# Designing an antibody Fv against an Acinetobacter DUF2004 domain-containing protein

Target sequence: MNNTEQMQRLEQKARAAILSAYQRSADENQVRLYAEHHLEELESDYWLKNLGTATPQPLQVLTVLELSPHLDWTLEQDKNYRIDFTLPEEVTQYVLCVELDRDESLVGISMES

Starting heavy (HC) and light (LC) chains, each numbered sequentially: VH: QVQLQQSGPRLVRPSQTLSLTCAISGDSVTQLLIAWSWIRQSPSRGLEWLGRTYWYGKWQDDYAVSVKSRITVNPDTSRNQFTLQLNSVTPEDTALYYCARLPLVYTDDDTFFDYWGQGTLVTVSS VL: QSALTQPASVSGSPGQSITISCTGTSSDVDEIDYLSWYQQHPDKAPKVLLYEVNKRPSGVSSRFSGSKSGNTASLTISGLQAEDQADYHCSSNDVLYPAVFGGGTKLTVL

In silico complex, binder last:
């Protein structure tokens, strides 16, 4: 029950981590991959509805990410937090998974199915 | 041209709430990934970052640990401004307060405080 | 505690070069990768000189340059001029980490 404040803090940290990872020049940038993949796969009407533009930039895709409806906050004491994000209206099987350690520091971000 | 215009009282009594407003022209407070920030300056502590708010699909806030229990930074989209509220002030909160704009995304290579308000000297005294 | 340490003051004569240091005190060495330098004249807001350690915005003189070594960033002012007399602040900012300012360095031009 008192996990609500912790979950909100973890979500905020995970969203900040996604933004930080987006701007880094890594060869295998999972955040950019997630955005670019869905720009190629989803119809322009989806983007017009959710972003107000039929041709969004990849960074704009990140603004509509929402917590996965299947996210399970049940964690053992020695396990990392895994915070899954997805796109509205269940249009994709893929999540963007942010992994934080028990000190709430970024471990990694991955596009997962 | 972006301009930041500050307003608010210059004298606040101890234990009261300090409230300042920063009005924005030439940009929108809802601009994606722009950190609307408050910074203060005093002889004893120099420049001190206090906190920020920014739009990233939802409003996000970050506050300095030293003031986190007392501070709120709020966007006001209808008036295109943002505010600082600092509760339970003491004379140690006497400072010159600035609002400032910081783009957060490095894809433009311009991630620094690029526009500052004119500054508001706030005195906390009985 | 994240903090940036600067010398309180430095001085130099016109035409000389001076260097102002800014050292991170946290265990996070990456803190200074996004370090900026600001110049502040009396009664004015700070103005950016450098960002990302060594990048110079349009309109800033090439007399201002930056570098880093380990956990220390340096601002170098070459060809020192009277109008360079000001306070100089380093700052680190990142979307993950709240912005931090150094204590400031007063530069006196003799």
């Amino acid at each position: 029950m008192n996990n609500t404040e912790q979950m909100q803090r973890l979500e905020q940290k995970a969203r900040a981590a996604i933004l930080s990872a987006y701007q880094r020049s890594a060869d295998e940038n999972q955040v950019r991959l997630y955005a670019e993949h869905h720009l190629e796969e989803l119809e322009s009407d989806y983007w017009l509805k959710n972003l107000g533009t039929a041709t969004p930039q990849p960074l704009q895709v990140l603004t509509v990410l929402e917590l996965s409806p299947h996210l399970d906050w049940t964690l053992e004491q020695d396990k990392n937090y895994r915070i899954d994000f997805t796109l509205p209206e269940e249009v994709t099987q893929y999540v963007l998974c942010v992994e934080l350690d028990r000190d709430e520091s970024l471990v990694g971000i991955s596009m997962e199915s | 041209q972006v301009q930041l215009q500050q307003s608010g009282p210059r004298l606040v009594r101890p234990s009261q709430t300090l409230s300042l407003t920063c009005a924005i022209s030439g940009d929108s407070v809802t601009q994606l990934l722009i950190a609307w920030s408050w910074i203060r300056q005093s002889p004893s502590r120099g420049l001190e970052w206090l906190g920020r708010t920014y739009w990233y699909g939802k409003w996000q806030d970050d506050y300095a640990v030293s003031v986190k229990s007392r501070i709120t930074v709020n966007p006001d989209t209808s008036r295109n401004q943002f505010t600082l509220q600092l509760n339970s002030v003491t004379p140690e909160d006497t400072a010159l307060y600035y609002c400032a704009r910081l783009p957060l995304v490095y894809t433009d290579d311009d991630t620094f405080f690029d526009y500052w308000g004119q500054g508001t000297l706030v005195t906390v005294s009985s | 505690q994240s903090a940036l340490t600067q010398p309180a003051s430095v001085s130099g004569s016109p035409g000389q070069s001076i260097t102002i240091s800014c050292t991170g005190t946290s265990s996070d060495v990456d803190e200074i990768d996004y370090l900026s330098w600001y110049q502040q004249h009396p009664d004015k807001a700070p103005k950016v000189l450098l960002y990302e350690v060594n990048k110079r915005p349009s309109g800033v003189s090439s007399r201002f340059s930056g570098s880093k070594s380990g956990n220390t960033a340096s601002l170098t002012i070459s060809g020192l001029q009277a109008e360079d007399q000001a306070d100089y602040h380093c700052s680190s900012n990142d979307v993950l980490y709240p912005a931090v300012f150094g204590g400031g360095t007063k530069l006196t031009v003799l």

All structures and binding effects described here are predicted by computation, not measured in a laboratory.

## HC p.Leu32His, HC p.Thr107Val, LC p.Val95Thr

What do these edits in CDR-H1, CDR-H3 and CDR-L3 do?

Predicted binding is weaker, so the starting design stays. Originally, HC Leu32 rests against target Leu59 and Thr63, LC Val95 meets target Leu19, and HC Thr107 grazes target Tyr22. Polar replacements may suit the target's leucines poorly, but the variant cannot be placed reliably, so its contacts are unknown.

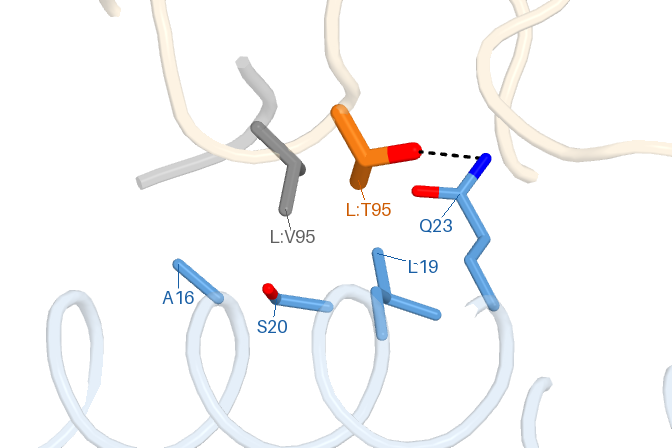
LC p.Val95Thr (old side chain gray, new orange) is shown with target Ala16, Leu19, Ser20 and Gln23 (blue). In every panel, a dashed line is a polar contact in that particular model; the description keeps to bonds found in a majority of the models.

## HC p.Leu32Pro, HC p.Val105Ile, LC p.Tyr34Phe

How does a proline fare alongside conservative edits in CDR-H3 and CDR-L1?

Predicted binding is about the same, and the edits are dropped. HC Ile105 adds target Tyr22 and Gln23 to the valine's contacts, and LC Phe34 settles against target Gln23 and Arg24. HC Pro32, however, loses target Leu59. Gains and losses may cancel.

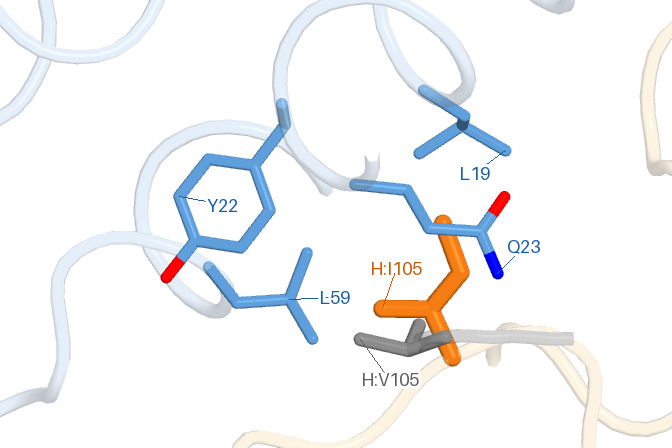
HC p.Val105Ile is shown with target Leu19, Tyr22, Gln23 and Leu59.

## LC p.Tyr34Phe, LC p.Asp94Glu, LC p.Ala99Gly

What if the phenylalanine comes with two CDR-L3 edits?

The predicted effect is positive, making this the best design so far. LC Asp94 only skims the target, whereas the longer glutamate hydrogen-bonds to target Ser20 and forms a salt bridge with Arg24. LC Phe34 again lies against target Gln23 and Arg24, while LC position 99 has no lasting contact either way. The acid's extra reach plausibly matters, though no edit is isolated.

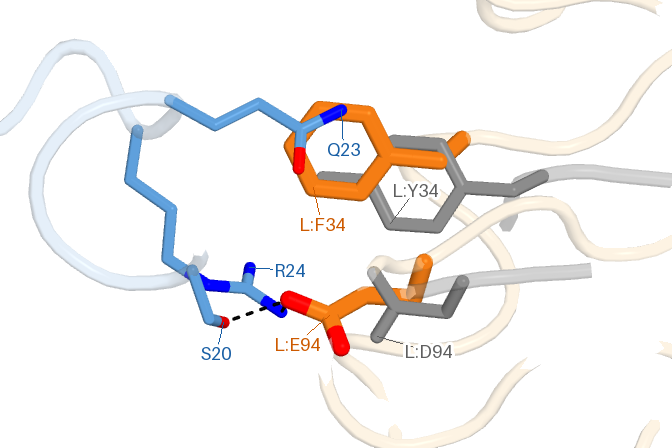
LC p.Asp94Glu and LC p.Tyr34Phe appear with target Ser20, Gln23 and Arg24.

## HC p.Tyr56Leu, HC p.Gly57Gln, HC p.Lys58Arg

What happens when three consecutive CDR-H2 residues change?

Predicted binding is much stronger, and these edits join the best design so far. HC Leu56 keeps the tyrosine's contacts with target Arg15, Leu19 and Thr63, giving up Leu62. HC Gln57 supplies a side chain where glycine has none, leaning on target Arg15 and hydrogen-bonding to the Thr63 backbone. HC Arg58 preserves the salt bridge to target Glu11 and also bonds to the Gln8 backbone. The added hydrogen bonds may anchor the loop.

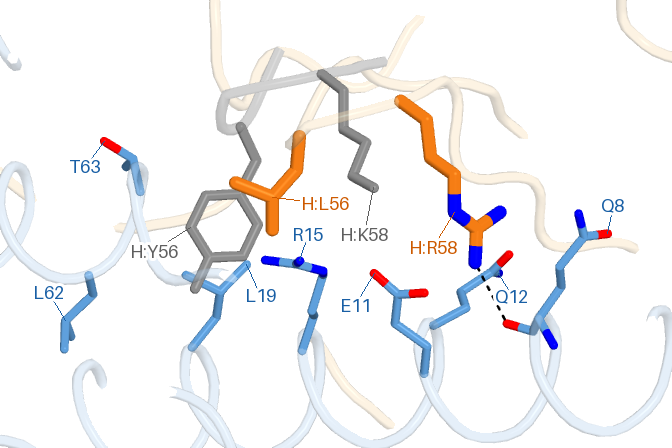
HC p.Tyr56Leu and HC p.Lys58Arg appear with target residues including Gln8, Glu11, Arg15 and Leu19.

## HC p.Arg58Tyr, HC p.Thr107Ile, LC p.Glu94Ala

What follows from replacing two charged residues and a threonine?

This variant is expected to hurt binding greatly. HC Tyr58 touches target Glu11 but cannot form a salt bridge, and LC Ala94 loses the bonds to target Ser20 and Arg24. HC Ile107 gives up the threonine's contact with target Leu59. Losing both charge pairs is a likely cause.

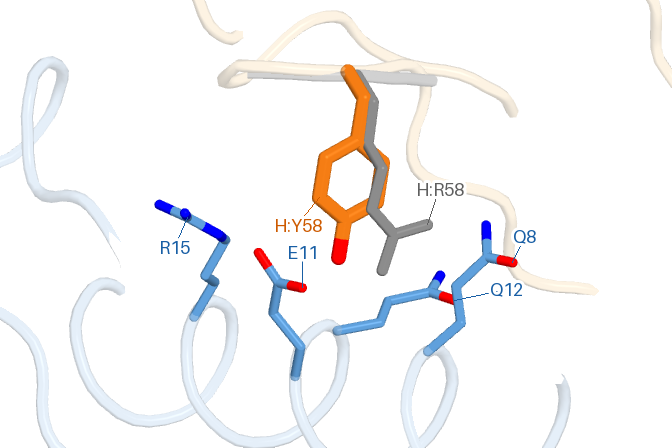
HC p.Arg58Tyr is shown with target Gln8, Glu11, Gln12 and Arg15.

## HC p.Leu32Pro, HC p.Arg58Lys, HC p.Thr111Asp

How does the design respond to one edit in each HC CDR?

The predicted effect is about neutral, and the edits are not kept. HC Lys58 loses target Gln8 but still pairs with Glu11, suggesting that either positive side chain can serve here. HC Pro32 loosens its contact with target Thr63, and HC Asp111 loses only a faint touch on target Gln23.

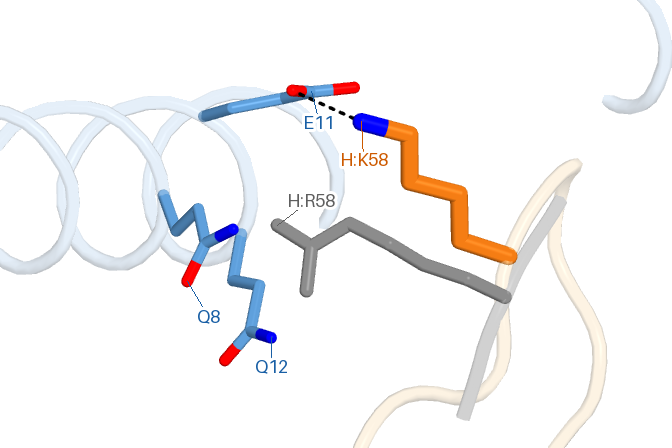
HC p.Arg58Lys appears beside target Gln8, Glu11 and Gln12.

## HC p.Arg58Tyr, HC p.Gln60Thr, HC p.Thr111Gln

How does HC Tyr58 behave with different partners?

Predicted binding hardly changes, so the best design so far stands. In place of the salt bridge, the tyrosine now hydrogen-bonds to target Glu11 and Arg15. HC Thr60 stays against target Gln12, and HC Gln111 gains a hydrogen bond to target Gln23. These bonds may compensate for the missing charge.

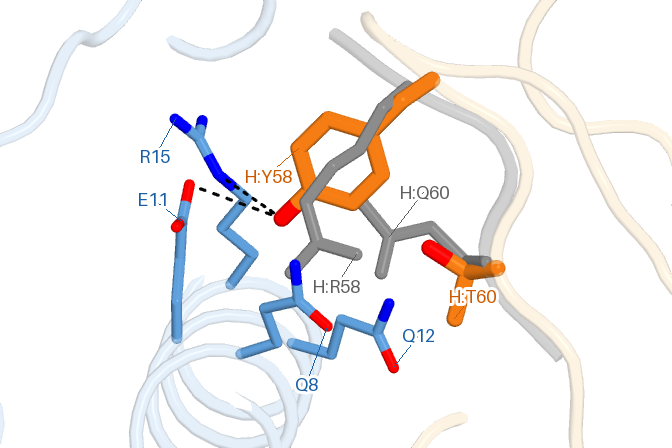
HC p.Arg58Tyr and HC p.Gln60Thr appear with target Gln8, Glu11, Gln12 and Arg15.

## HC p.Arg58Gln, HC p.Asp61Asn, LC p.Leu96Ile

What do two CDR-H2 amides and a CDR-L3 isoleucine bring?

The predicted effect is strongly negative. HC Gln58 lets go of target Gln8 and Glu11, and HC Asn61 loses the backbone hydrogen bond to target Gln12. LC Ile96 covers the same target residues as leucine, so the CDR-H2 losses seem the likelier explanation.

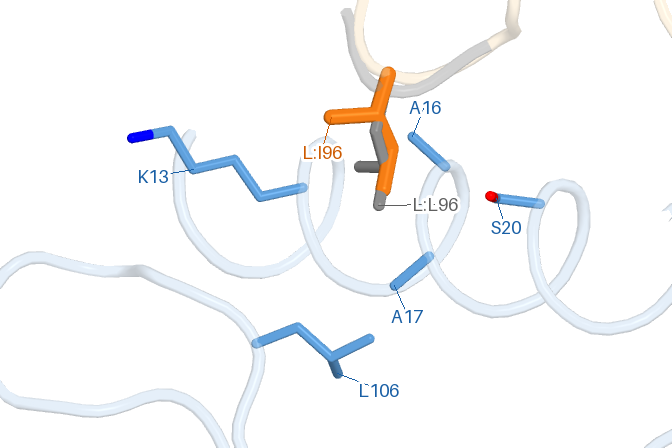
LC p.Leu96Ile is shown with target residues including Ala16, Ala17 and Ser20.

## HC p.Leu56Asp, HC p.Gln57Gly, LC p.Glu94Asp

What if an acid enters CDR-H2 while two positions revert?

Predicted binding weakens. HC Asp56 only brushes target Arg15, Leu19 and Thr63, perhaps because a short, charged group fits this partly hydrophobic surface poorly. HC Gly57 loses the bond to target Thr63, and neighboring HC Arg58 loses its salt bridge. LC Asp94 still bonds to target Ser20 and Arg24, so the shorter acid can reach them too.

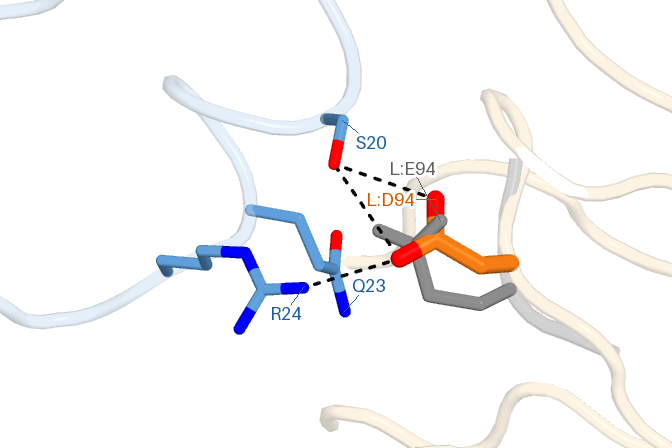
LC p.Glu94Asp appears beside target Ser20, Gln23 and Arg24.

## HC p.Leu32Pro, LC p.Phe34Leu, LC p.Leu96Glu

What comes of replacing these three hydrophobic residues?

The edits are expected to hurt. HC Pro32 leaves target Thr63, and LC Leu34 keeps target Gln23 but loses Arg24, possibly for want of a flat ring. LC Glu96 retains the leucine's contacts and adds a backbone hydrogen bond to target Ser20, but LC Glu94 loses its own bond there.

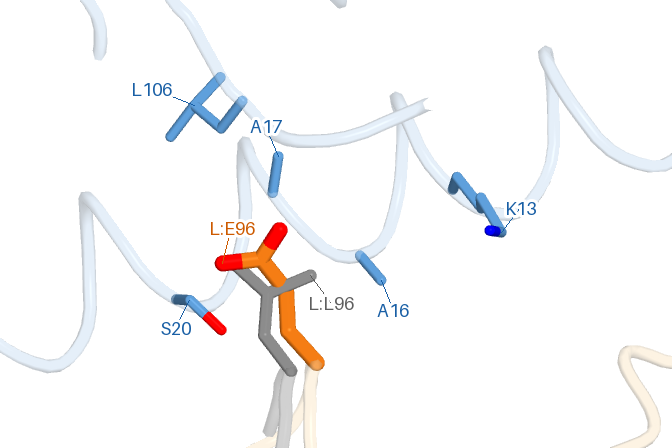
LC p.Leu96Glu appears with target residues including Ala16, Ala17 and Ser20.

## HC p.Leu104Asp, LC p.Asp30Lys, LC p.Phe34Leu

How does LC Leu34 fare with charge changes in CDR-H3 and CDR-L1?

Predicted binding is far weaker, and no dependable arrangement of the complex emerges. Beforehand, HC Leu104 grazes target Gln23, LC Asp30 grazes target Arg24, and LC Phe34 rests on both. A lysine near that arginine might be repelled, but no modelled contacts confirm this.

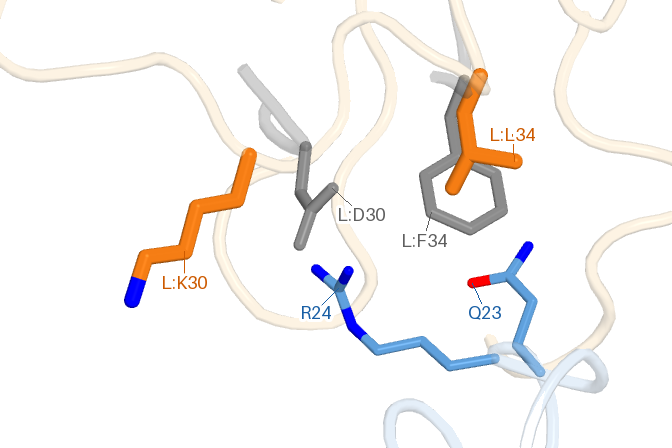
LC p.Phe34Leu and LC p.Asp30Lys are overlaid on the earlier design's pose beside target Gln23 and Arg24.

## HC p.Leu32Pro, HC p.Arg58Lys, LC p.Glu94Gly

What happens when the earlier proline and lysine accompany a CDR-L3 glycine?

A large negative effect is predicted. LC Gly94 has no side chain to hold target Ser20 or Arg24. HC Lys58 also disengages from target Gln8 and Glu11, while HC Pro32 stays on target Thr63. Both HC edits are tolerated in an earlier variant, which points toward the missing acid.

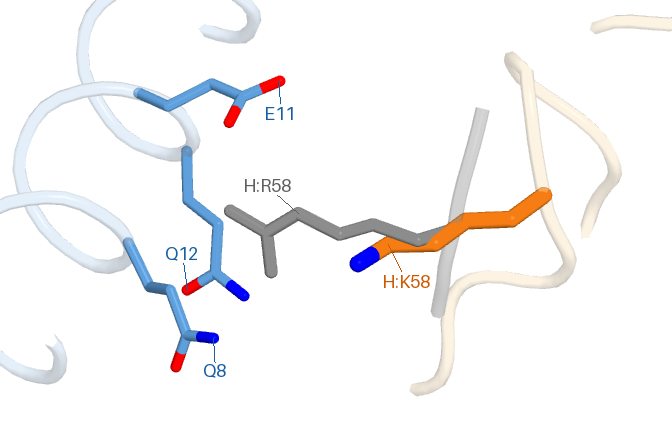
HC p.Arg58Lys is shown with target Gln8, Glu11 and Gln12.

## HC p.Gln60Ala, HC p.Asp114Ala, LC p.Asn93Asp

What do alanines in CDR-H2 and CDR-H3 do alongside a CDR-L3 aspartate?

They are expected to help, and this variant becomes the best design so far. HC Ala60 touches target Gln12 as the glutamine does, while the other two positions have no lasting target contact before or after. Elsewhere, HC Val105 and the HC Tyr106 backbone engage target Gln23, and HC Arg58 loses its bond to target Gln8. The edited residues' contacts do not explain the gain, which may reflect shifted loops.

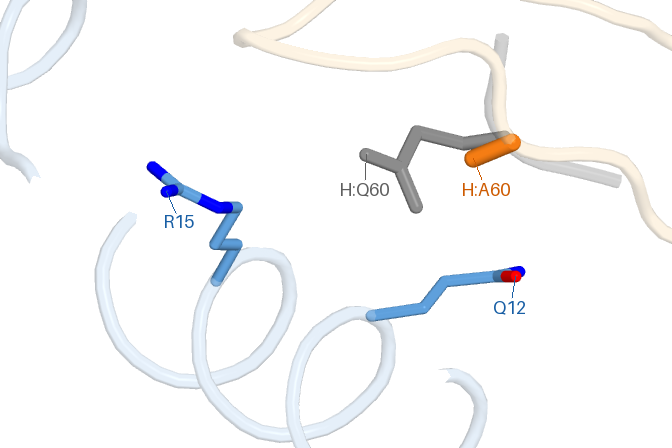
HC p.Gln60Ala appears beside target Gln12 and Arg15.

## HC p.Leu56Tyr, HC p.Gln57Gly, LC p.Glu94Asp

What if these three positions regain their starting residues?

Predicted binding is much weaker. HC Tyr56 adds packing and a hydrogen bond with target Leu62, but HC Gly57 gives up target Arg15, Val64 and the bond to Thr63. LC Asp94 keeps its polar bonds but no longer lies along target Arg24. HC Arg58 sits near the like-charged target Arg15, as in the previous glycine reversion, suggesting that HC Gln57 helps position the loop.

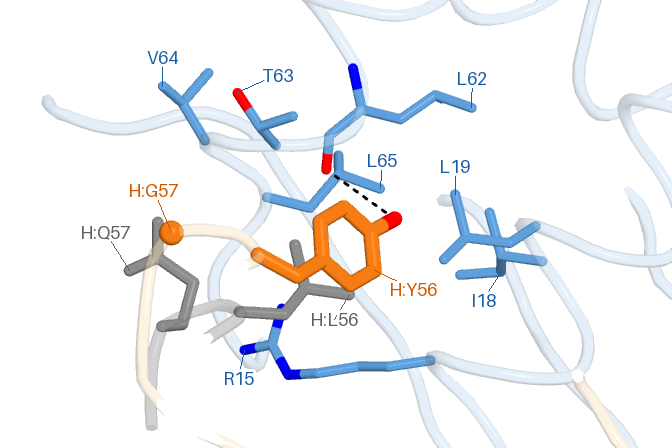
HC p.Leu56Tyr and HC p.Gln57Gly appear with target residues including Arg15, Leu62, Thr63 and Val64.

## HC p.Asp61Asn, HC p.Asp109Arg, LC p.Leu96Tyr

What results from removing two HC acids and adding a CDR-L3 ring?

Little change is predicted, and the edits are left behind. HC Asn61 keeps the backbone bond to target Gln12 this time, and HC Arg109 loses only a slight contact with target Gln57. LC Tyr96 trades target Ser20 for packing and a hydrogen bond with target Leu106, apparently an even exchange.

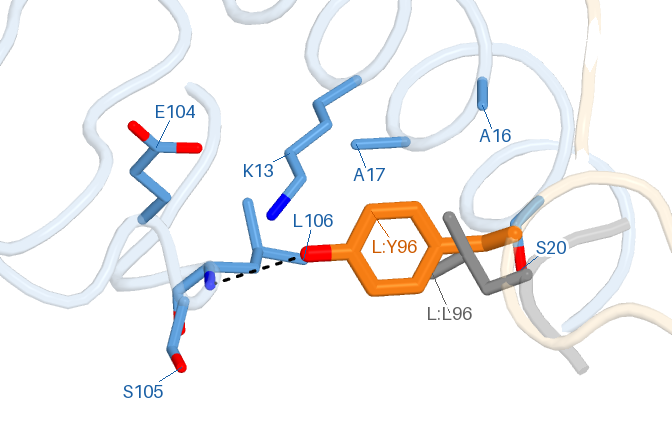
LC p.Leu96Tyr is shown with target residues including Ala16, Ala17, Ser20 and Leu106.

## HC p.Tyr54Asp, HC p.Leu56Phe, LC p.Asp30Tyr

How does redistributing aromatic rings across CDR-H2 and CDR-L1 play out?

It is expected to hurt considerably. HC Phe56 adds target Leu62, but HC Asp54 loses light contacts with target Gln12 and Ala16. LC Tyr30 does not engage target Arg24, and LC Phe34 and LC Glu94 stop packing against it, though LC Glu31 moves in. Disruption around that arginine may contribute.

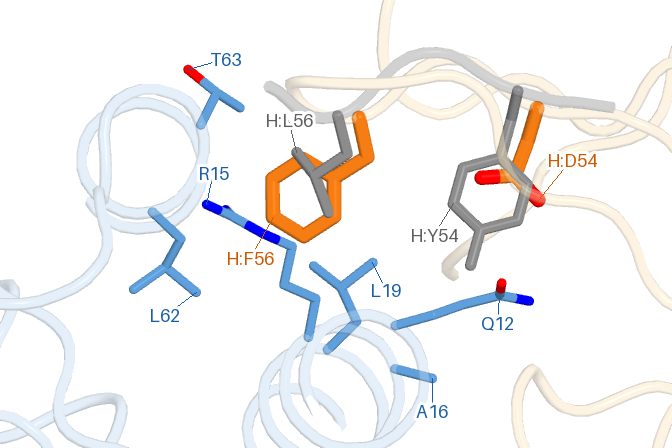
HC p.Leu56Phe and HC p.Tyr54Asp appear with target residues including Gln12, Ala16, Leu19 and Leu62.

## The final design

The overall best carries HC p.Tyr56Leu, p.Gly57Gln, p.Lys58Arg, p.Gln60Ala and p.Asp114Ala, with LC p.Tyr34Phe, p.Asn93Asp, p.Asp94Glu and p.Ala99Gly. Its predicted binding is much stronger than the starting design's, and its interface is modelled with confidence.

Final sequence: VH: QVQLQQSGPRLVRPSQTLSLTCAISGDSVTQLLIAWSWIRQSPSRGLEWLGRTYWLQRWADDYAVSVKSRITVNPDTSRNQFTLQLNSVTPEDTALYYCARLPLVYTDDDTFFAYWGQGTLVTVSS VL: QSALTQPASVSGSPGQSITISCTGTSSDVDEIDFLSWYQQHPDKAPKVLLYEVNKRPSGVSSRFSGSKSGNTASLTISGLQAEDQADYHCSSDEVLYPGVFGGGTKLTVL

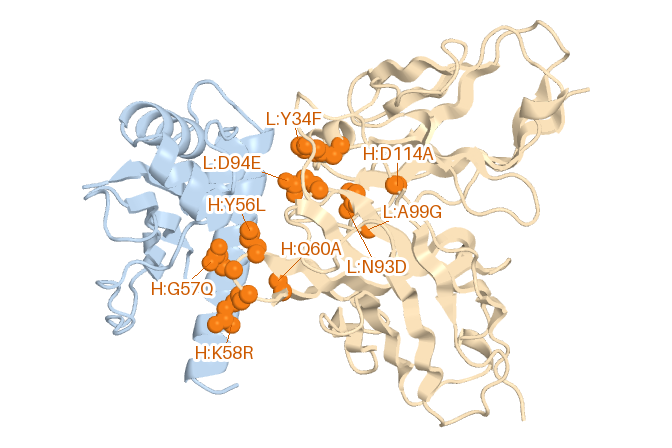
The final complex shows the target in pale blue and the binder in pale orange, with changed side chains as orange spheres.

What does this target want from a binder?

The predictions favor a hydrophobic center, with HC Leu33, HC Leu56, HC Val105 and LC Val95 around target Leu19, and LC Leu96 over target Ala16 and Ala17. On one flank, they favor LC Glu94 and the ring of LC Phe34 against target Arg24. On the other, they favor HC Gln57 bonding to the target Thr63 backbone, and a side chain at HC position 58 that bonds to target Glu11: arginine or, in some combinations, lysine or tyrosine. Backbone bonds from HC positions 61 and 106 hold target Gln12 and Gln23.

Because the edits come in groups, individual effects remain inferences. The predictions disfavor combinations that remove the acid at LC position 94, restore HC Gly57, introduce LC Leu34, replace LC Asp30, or put small polar side chains against target Leu19.